The target is a bacterial SnoaL-like domain-containing protein.

Target sequence: MSAADNKALVTAFYEQAFNDYQPEAAAAAHLGESYTQHNPEAHDGPQAFVGYVHWLRGQFPDLRLDIKRVIAEGDLVVTHSNLHLKPGDRGMAVADFWRVADGKIVEHWDVIQEVPEKSANDNTMF

Starting nanobody sequence: EVQLVESGGGLVKPGGSLRLSCAASGFTFSYYKMAWFRQAPGKEREFVSAIGFEDVTLYADSVKGRFTISRDNAKNSLYLQMNSLRAEDTAVYYCAATRGLVVLQNIDYWGQGTLVTVSS

Folding the sequences together gives this model.
Amino acid sequence: MSAADNKALVTAFYEQAFNDYQPEAAAAAHLGESYTQHNPEAHDGPQAFVGYVHWLRGQFPDLRLDIKRVIAEGDLVVTHSNLHLKPGDRGMAVADFWRVADGKIVEHWDVIQEVPEKSANDNTMF
Amino acid sequence: EVQLVESGGGLVKPGGSLRLSCAASGFTFSYYKMAWFRQAPGKEREFVSAIGFEDVTLYADSVKGRFTISRDNAKNSLYLQMNSLRAEDTAVYYCAATRGLVVLQNIDYWGQGTLVTVSS
């Protein structure tokens, strides 16, 4: 698959799971059975992903994922996003790395930082 | 009002065991990642262990294989089973809670601590 196809796949998956609140459908359509998770606070596999979305949404029913940019090279896609847990909050800056194989997302890494109240500059983290 | 109340600390010989408990109130316990930190005299507070979503556990290298974190959501309680205790484990142990996405970056609530002394 091309890099453009991989970007579209990852974007559609992430939007469906988080913003449409359809994590089961998104996982069934787009995650491989061997979805390898590198976040040390989460388990491997599509069912762990689905459970994590439900766990977050149960706490934050109005959460919204705002994907700011997407880049891809080879089989890797990177999304740079602001995850808003509540309307109007500063959000969570998330860099997600996704590996695509055979039209499925099979591996995930992330780096997450709370958006701080103060900045040394006048720019956002996005 | 959120409260985290630790108990179970005390004096124990090297090689011994203790079980710490933390009783939580004032928040929906199952929505929080729970953690233990410790602080020895004159040292910075350091991470010991955490338990989060679907009981995913994390351990500091210094305690791996000796300490076991667990929780009981029905009792709003967090536990730390400490085996094979060493003098280096002497510290005040703190219960901590967070809804943050990364337990090592953000703690929302801290308990007051319980002292563990490992000494001959």
């Amino acid at each position: 698959m091309s890099a453009a196809d991989n970007k579209a796949l990852v974007t559609a998956f992430y939007e469906q799971a988080f913003n449409d609140y359809q994590p089961e459908a998104a996982a069934a359509a787009h995650l491989g059975e061997s979805y390898t998770q590198h976040n040390p606070e989460a388990h491997d596999g599509p069912q762990a992903f689905v459970g994590y979305v439900h766990w977050l949404r149960g706490q934050f029913p109005d959460l919204r994922l705002d994907i700011k940019r997407v880049i891809a090279e080879g089989d890797l896609v990177v999304t740079h996003s602001n995850l808003h847990l509540k309307p109007g909050d500063r959000g969570m800056a998330v860099a997600d790395f996704w590996r695509v194989a055979d039209g499925k997302i099979v591996e995930h890494w992330d780096v997450i930082q709370e958006v701080p109240e103060k900045s040394a500059n006048d720019n956002t983290m996005f | 009002e959120v409260q985290l109340v630790e108990s179970g600390g005390g004096l124990v010989k090297p090689g011994g065991s203790l079980r710490l408990s933390c009783a939580a109130s004032g928040f929906t316990f199952s929505y929080y990642k729970m953690a233990w930190f410790r602080q020895a005299p004159g040292k910075e507070r350091e991470f010991v262990s955490a338990i989060g979503f679907e009981d995913v556990t994390l351990y500091a290298d210094s305690v791996k294989g000796r300490f076991t974190i667990s929780r009981d959501n029905a009792k709003n309680s967090l536990y730390l089973q400490m085996n094979s205790l060493r003098a280096e484990d002497t510290a005040v142990y703190y219960c901590a809670a967070t809804r943050g996405l990364v337990v090592l970056q953000n703690i929302d609530y801290w308990g007051q601590g319980t002292l563990v002394t490992v000494s001959s």

Every structure and binding outcome here is a computed prediction, and none comes from measurement.

Should the candidate with F53I, in the nanobody's CDR2 loop, be considered a downgrade from the starting baseline?

Result: Yes, a large predicted downgrade. F53 rests against the target's G51, Y52 and W55, and with isoleucine no reliable binding pose emerges. A broad, flat ring probably covers this aromatic stretch of helix better than a smaller, branched side chain.

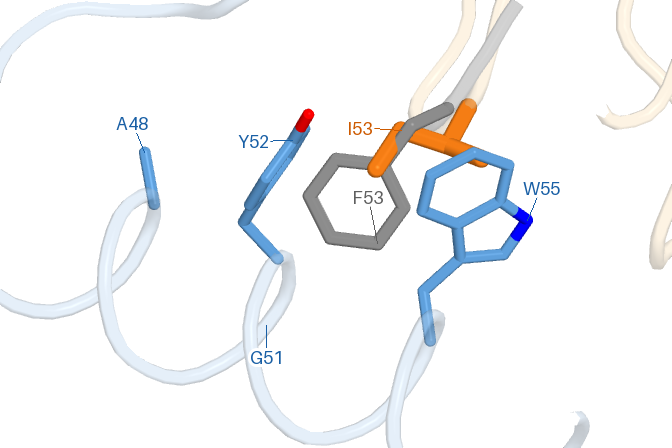
F53I near target G51, Y52 and W55, with the old side chain gray, the new one orange and target residues blue. Dashes in these pictures mark polar contacts in a single prediction; some don't hold up in repeat predictions, and the text doesn't count them.

What does L101P, in CDR3, do to the predicted strength of the complex?

Result: Weakens it greatly. L101 makes hydrophobic contact with the target's M92 and I112, while the proline candidate cannot be placed with confidence. Proline has less reach and constrains the backbone, either of which could spoil the fit.

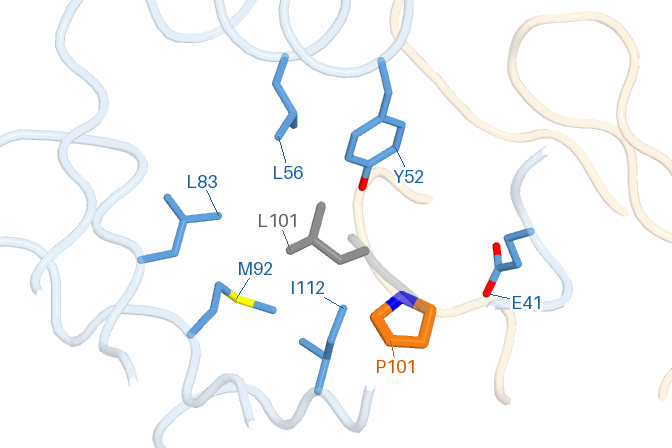
L101P, laid onto the baseline's pose, near target M92 and I112.

Does L101Y improve predicted binding to the target?

Result: No, it makes it much worse. Leucine's packing against target M92 and I112 again gives way to an uncertain pose. Tyrosine has ample reach, but its rigid ring and polar hydroxyl may suit this greasy site poorly.

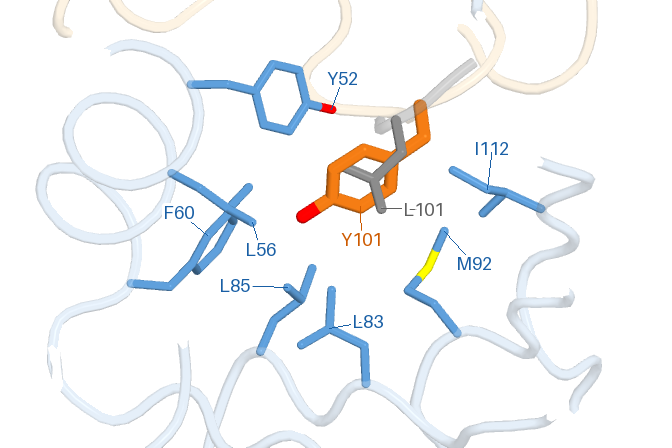
L101Y among target L56, L83, M92 and I112.

Is V102I, at the next CDR3 position, a step down from the baseline?

Result: Yes, a steep one in the prediction. V102 lies against target I112, and the isoleucine candidate finds no convincing pose. The edit adds only one carbon, which suggests there is little room to spare.

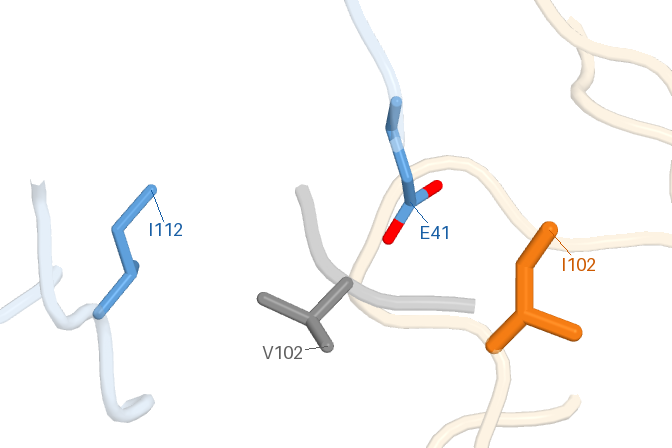
V102I, laid onto the baseline's pose, beside target E41 and I112.

How does Y31N, in CDR1, affect the modelled strength of the complex?

Result: Strengthens it, and this candidate becomes the baseline. Y31 leans on target G58 and Q59 and hydrogen-bonds to the G58 backbone. N31 concentrates on Q59, touching it and forming a backbone hydrogen bond. The smaller residue may let the loop settle differently against the end of the helix.

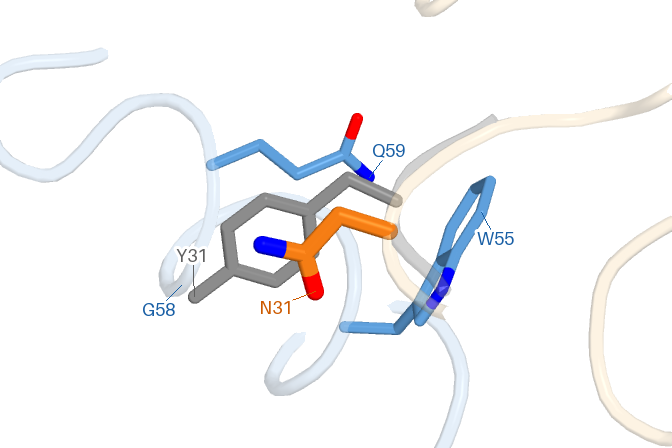
Y31N beside target W55, G58 and Q59.

Does the CDR3 pair R99Q+V103Y improve predicted binding?

Result: No, it makes it far worse. R99 touches target Q59 and F60, whereas Q99 reaches only Q59. Y103 rests on target E41 without the backbone hydrogen bond V103 makes there. Hydrogen bonds from binder S30, N31 and K33 to target W55, Q59 and Y52, respectively, also vanish. The interface seems to shift widely, though this candidate alone cannot show which edit is responsible.

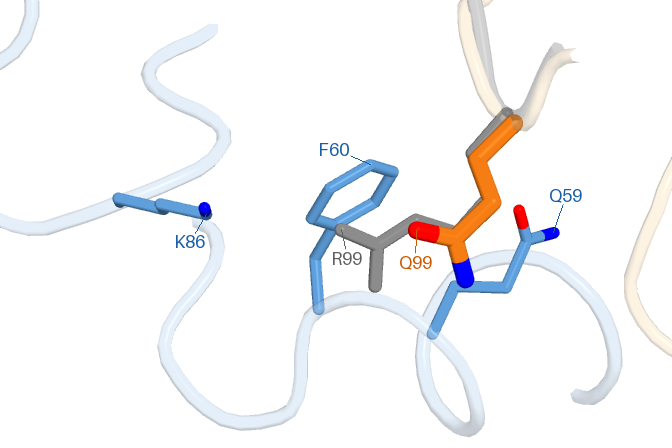
The R99Q edit of this pair, near target Q59, F60 and K86.

Should L101W count as a downgrade from the baseline?

Result: Yes, a severe predicted downgrade. In this baseline, L101 nestles among target L56, M92 and I112, and tryptophan leaves the pose unresolved. Taken with proline and tyrosine, this suggests that leucine's size and shape matter as well as its hydrophobicity.

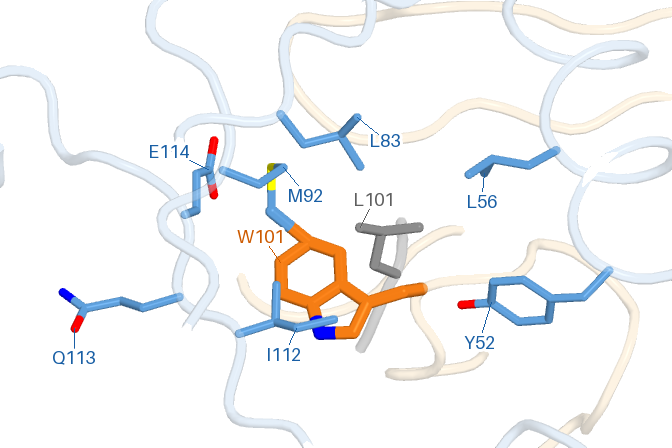
L101W among target L56, M92 and I112.

What does Q105N, in CDR3, do to the computed strength of the complex?

Result: Weakens it sharply. Q105 hydrogen-bonds to the backbone of target I112 and E114, and no dependable pose is found with asparagine. The amide remains but sits on a chain one carbon shorter, so it plausibly falls short of the strand.

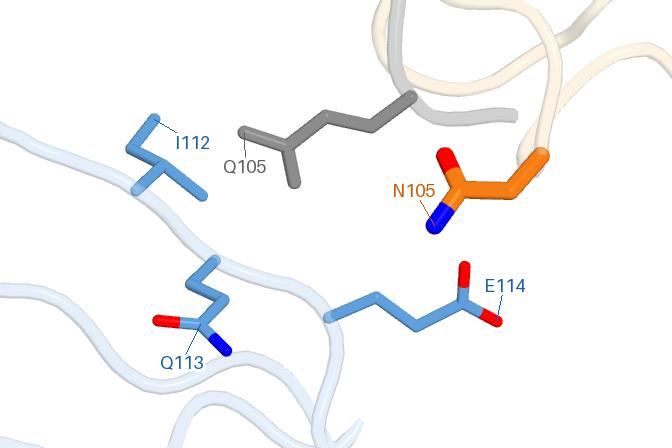
Q105N, laid onto the baseline's pose, along target I112, Q113 and E114.

Is binding expected to improve with S30W+R99Y, spanning CDR1 and CDR3?

Result: No, it is predicted to be much worse. S30 makes a backbone hydrogen bond to target W55, which W30 only grazes. Y99 keeps arginine's contacts with target Q59 and F60, but binder K33 loses its hydrogen bond to target Y52. The bulk of tryptophan may displace CDR1, although neither edit is tested alone.

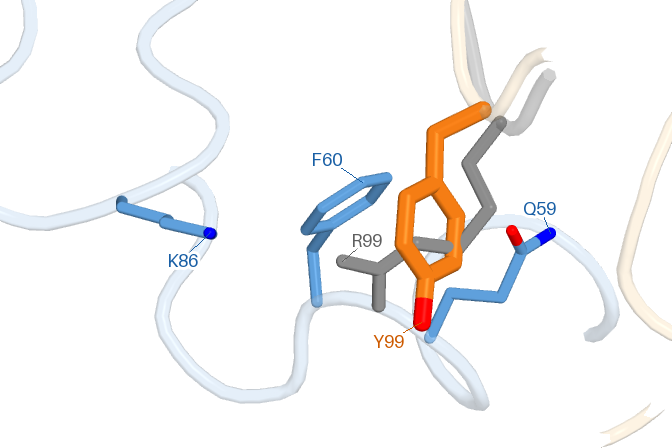
The R99Y edit near target Q59, F60 and K86.

Is R99Q on its own a downgrade from the baseline?

Result: No, a predicted upgrade, and it is carried forward with N31. R99 touches target Q59 and F60 but holds its positive charge close to that of target K86. Neutral Q99 stays against F60 and hydrogen-bonds to Q59, so the gain may reflect both the new bond and relief from repulsion. This also points to V103Y as the damaging edit in R99Q+V103Y.

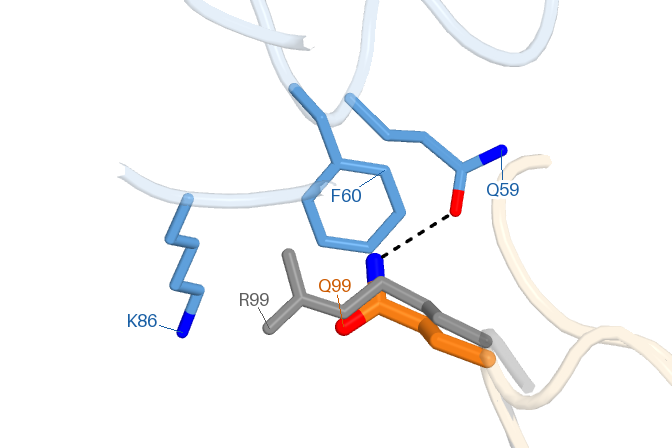
R99Q near target Q59, F60 and K86.

What effect does V56Y, in CDR2, have on the predicted strength of the complex?

Result: Weakens it substantially. V56 fits against the target loop at E41, A42 and H43. Y56 gains a hydrogen bond to E41 and still touches E41 and H43, but loses A42. A compact fit appears to be worth more here than an added polar contact.

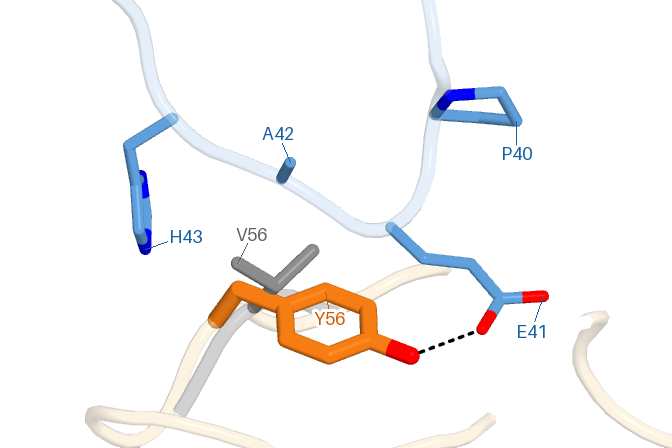
V56Y beside target P40, E41, A42 and H43.

Does E54V+Q99M, in CDR2 and CDR3, improve modelled binding?

Result: No, it makes it far worse. In the baseline, E54 forms a backbone hydrogen bond with target H43, and Q99 hydrogen-bonds to target Q59 while touching F60. Methionine lacks glutamine's amide and valine might reshape CDR2, but the candidate has no trustworthy pose, so contacts cannot divide the blame.

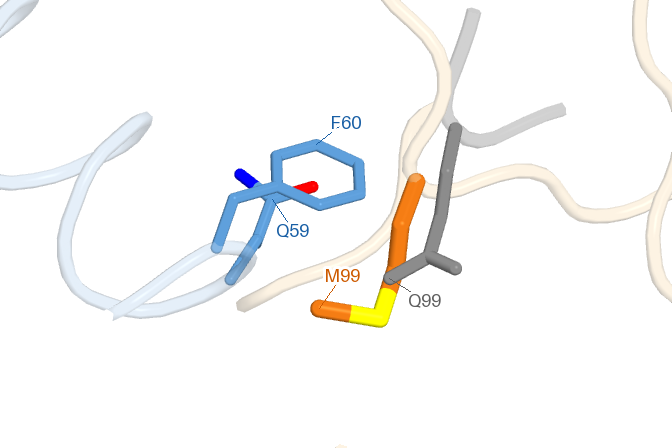
The Q99M edit near target Q59 and F60.

Should N31Y+N106R, in CDR1 and CDR3, be considered a downgrade?

Result: No, a predicted upgrade, giving a new baseline with Y31, Q99 and R106. N31, which by now simply rests on target Q59, returns to a tyrosine that covers W55, G58 and Q59 and makes a backbone hydrogen bond to Q59. Where N106 only touches target E114, R106 adds a salt bridge to that acidic residue. Either change could contribute.

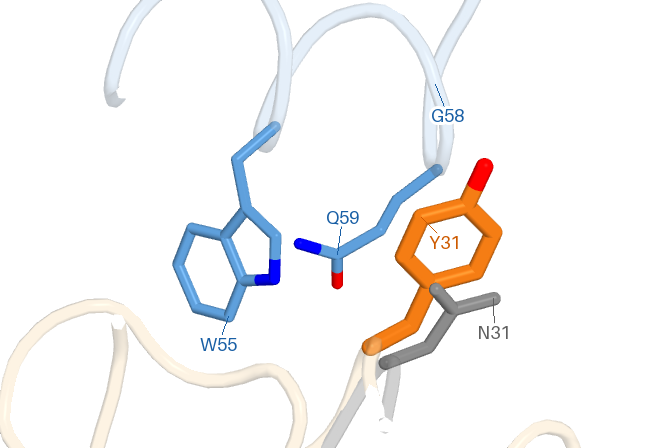
The N31Y edit beside target W55, G58 and Q59.

What does Y31N do to the predicted strength of this complex?

Result: Nothing notable, so the baseline keeps Y31. Asparagine touches only target Q59, giving up tyrosine's wider packing and backbone hydrogen bond at little cost. That implies N106R supplies most of the preceding gain. The same Y31N edit helps in the starting design, a difference the contacts do not fully explain.

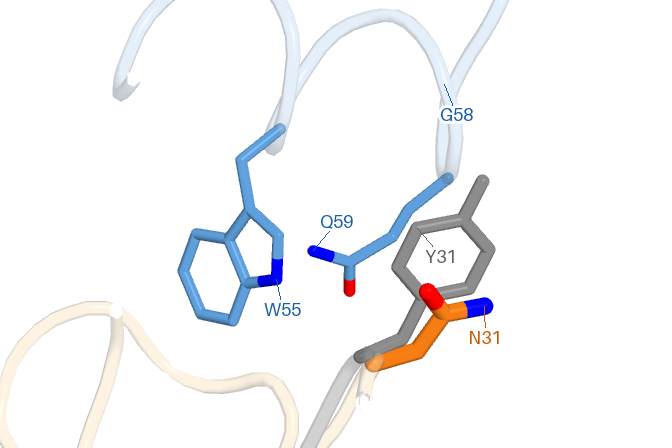
Y31N alongside target W55, G58 and Q59.

Does Y31L+Q105T improve computed binding to the target?

Result: No, it makes it much worse. L31 loses target W55 and G58 but keeps the packing and backbone hydrogen bond with Q59. T105 makes no lasting contact, whereas Q105 hydrogen-bonds to the backbone of target I112. The edits are not separated, but shortening residue 105 is the likelier cause, given the Q105N outcome.

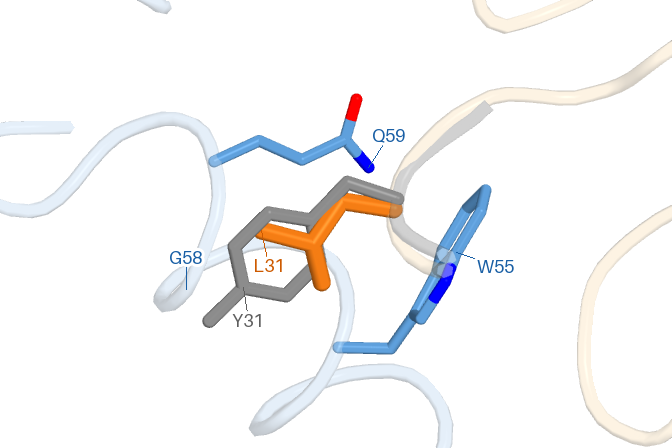
The Y31L edit beside target W55, G58 and Q59.

Would the CDR1 pair Y31R+Y32K be a step down from the baseline?

Result: Yes, a large predicted drop. Y31 lies across target W55, G58 and Q59, and Y32 just brushes W55. With both replaced, the binding pose is uncertain. Adjacent positive charges may be unfavorable here, or Y32 may support the loop's shape, but the contacts do not settle the matter.

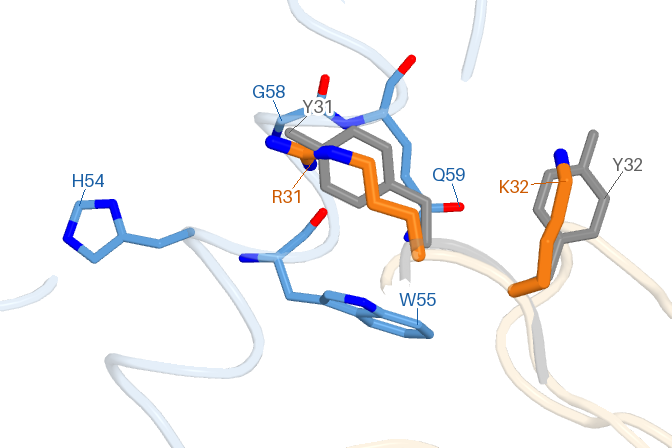
Y31R+Y32K, laid onto the baseline's pose, near target H54, W55, G58 and Q59.

What does R106Y do to the modelled strength of the complex?

Result: Weakens it, so R106 stays. Tyrosine still lies against target E114 but cannot form arginine's salt bridge. Since neutral asparagine also appears less favorable, charge pairing is the likely advantage.

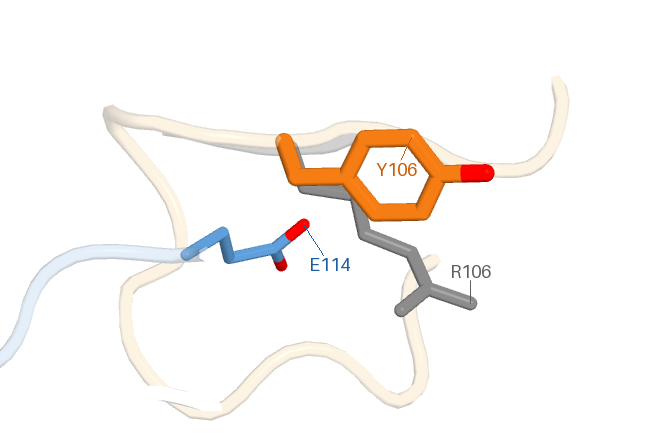
R106Y beside target E114.

The best design overall is the starting nanobody with R99Q+N106R. It is predicted to bind far better than the start, through a confidently modelled interface.

Final sequence: EVQLVESGGGLVKPGGSLRLSCAASGFTFSYYKMAWFRQAPGKEREFVSAIGFEDVTLYADSVKGRFTISRDNAKNSLYLQMNSLRAEDTAVYYCAATQGLVVLQRIDYWGQGTLVTVSS

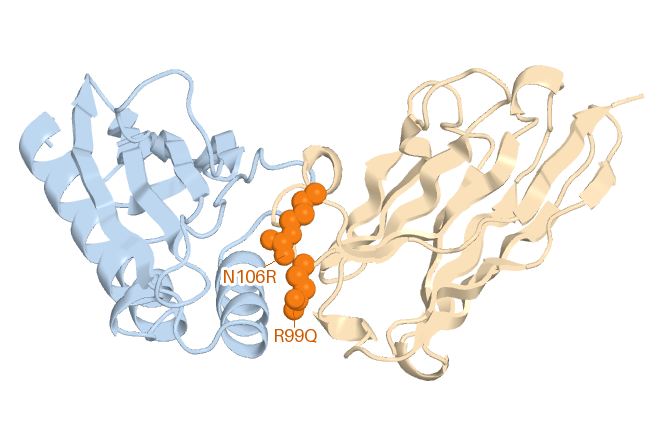
The final complex, with the target pale blue, the binder pale orange and the side chains changed by R99Q+N106R as orange spheres.

The predictions favor a binder with closely fitted hydrophobic side chains: an aromatic F53 on target G51, Y52 and W55, a compact V56 on the target's E41 to H43 loop, L101 against target M92 and I112, and V102 against I112.

Around these, they favor polar side chains of suitable length and charge. Neutral Q99 bonds to target Q59 without repelling K86, Q105 reaches the backbone of target I112, and positive R106 pairs with target E114. Binder S30, E54 and V103 provide backbone hydrogen bonds to target W55, H43 and E41, respectively. Binder K33 forms a salt bridge with target E41 and binder L58 rests on P40 and E41, though neither is varied. Binder position 31 accepts tyrosine or asparagine.

The predictions disfavor losing the ring at binder position 53, adding bulk at 56, 102 or 103, placing proline or large aromatics at 101, shortening 105 and removing the positive charge at 106.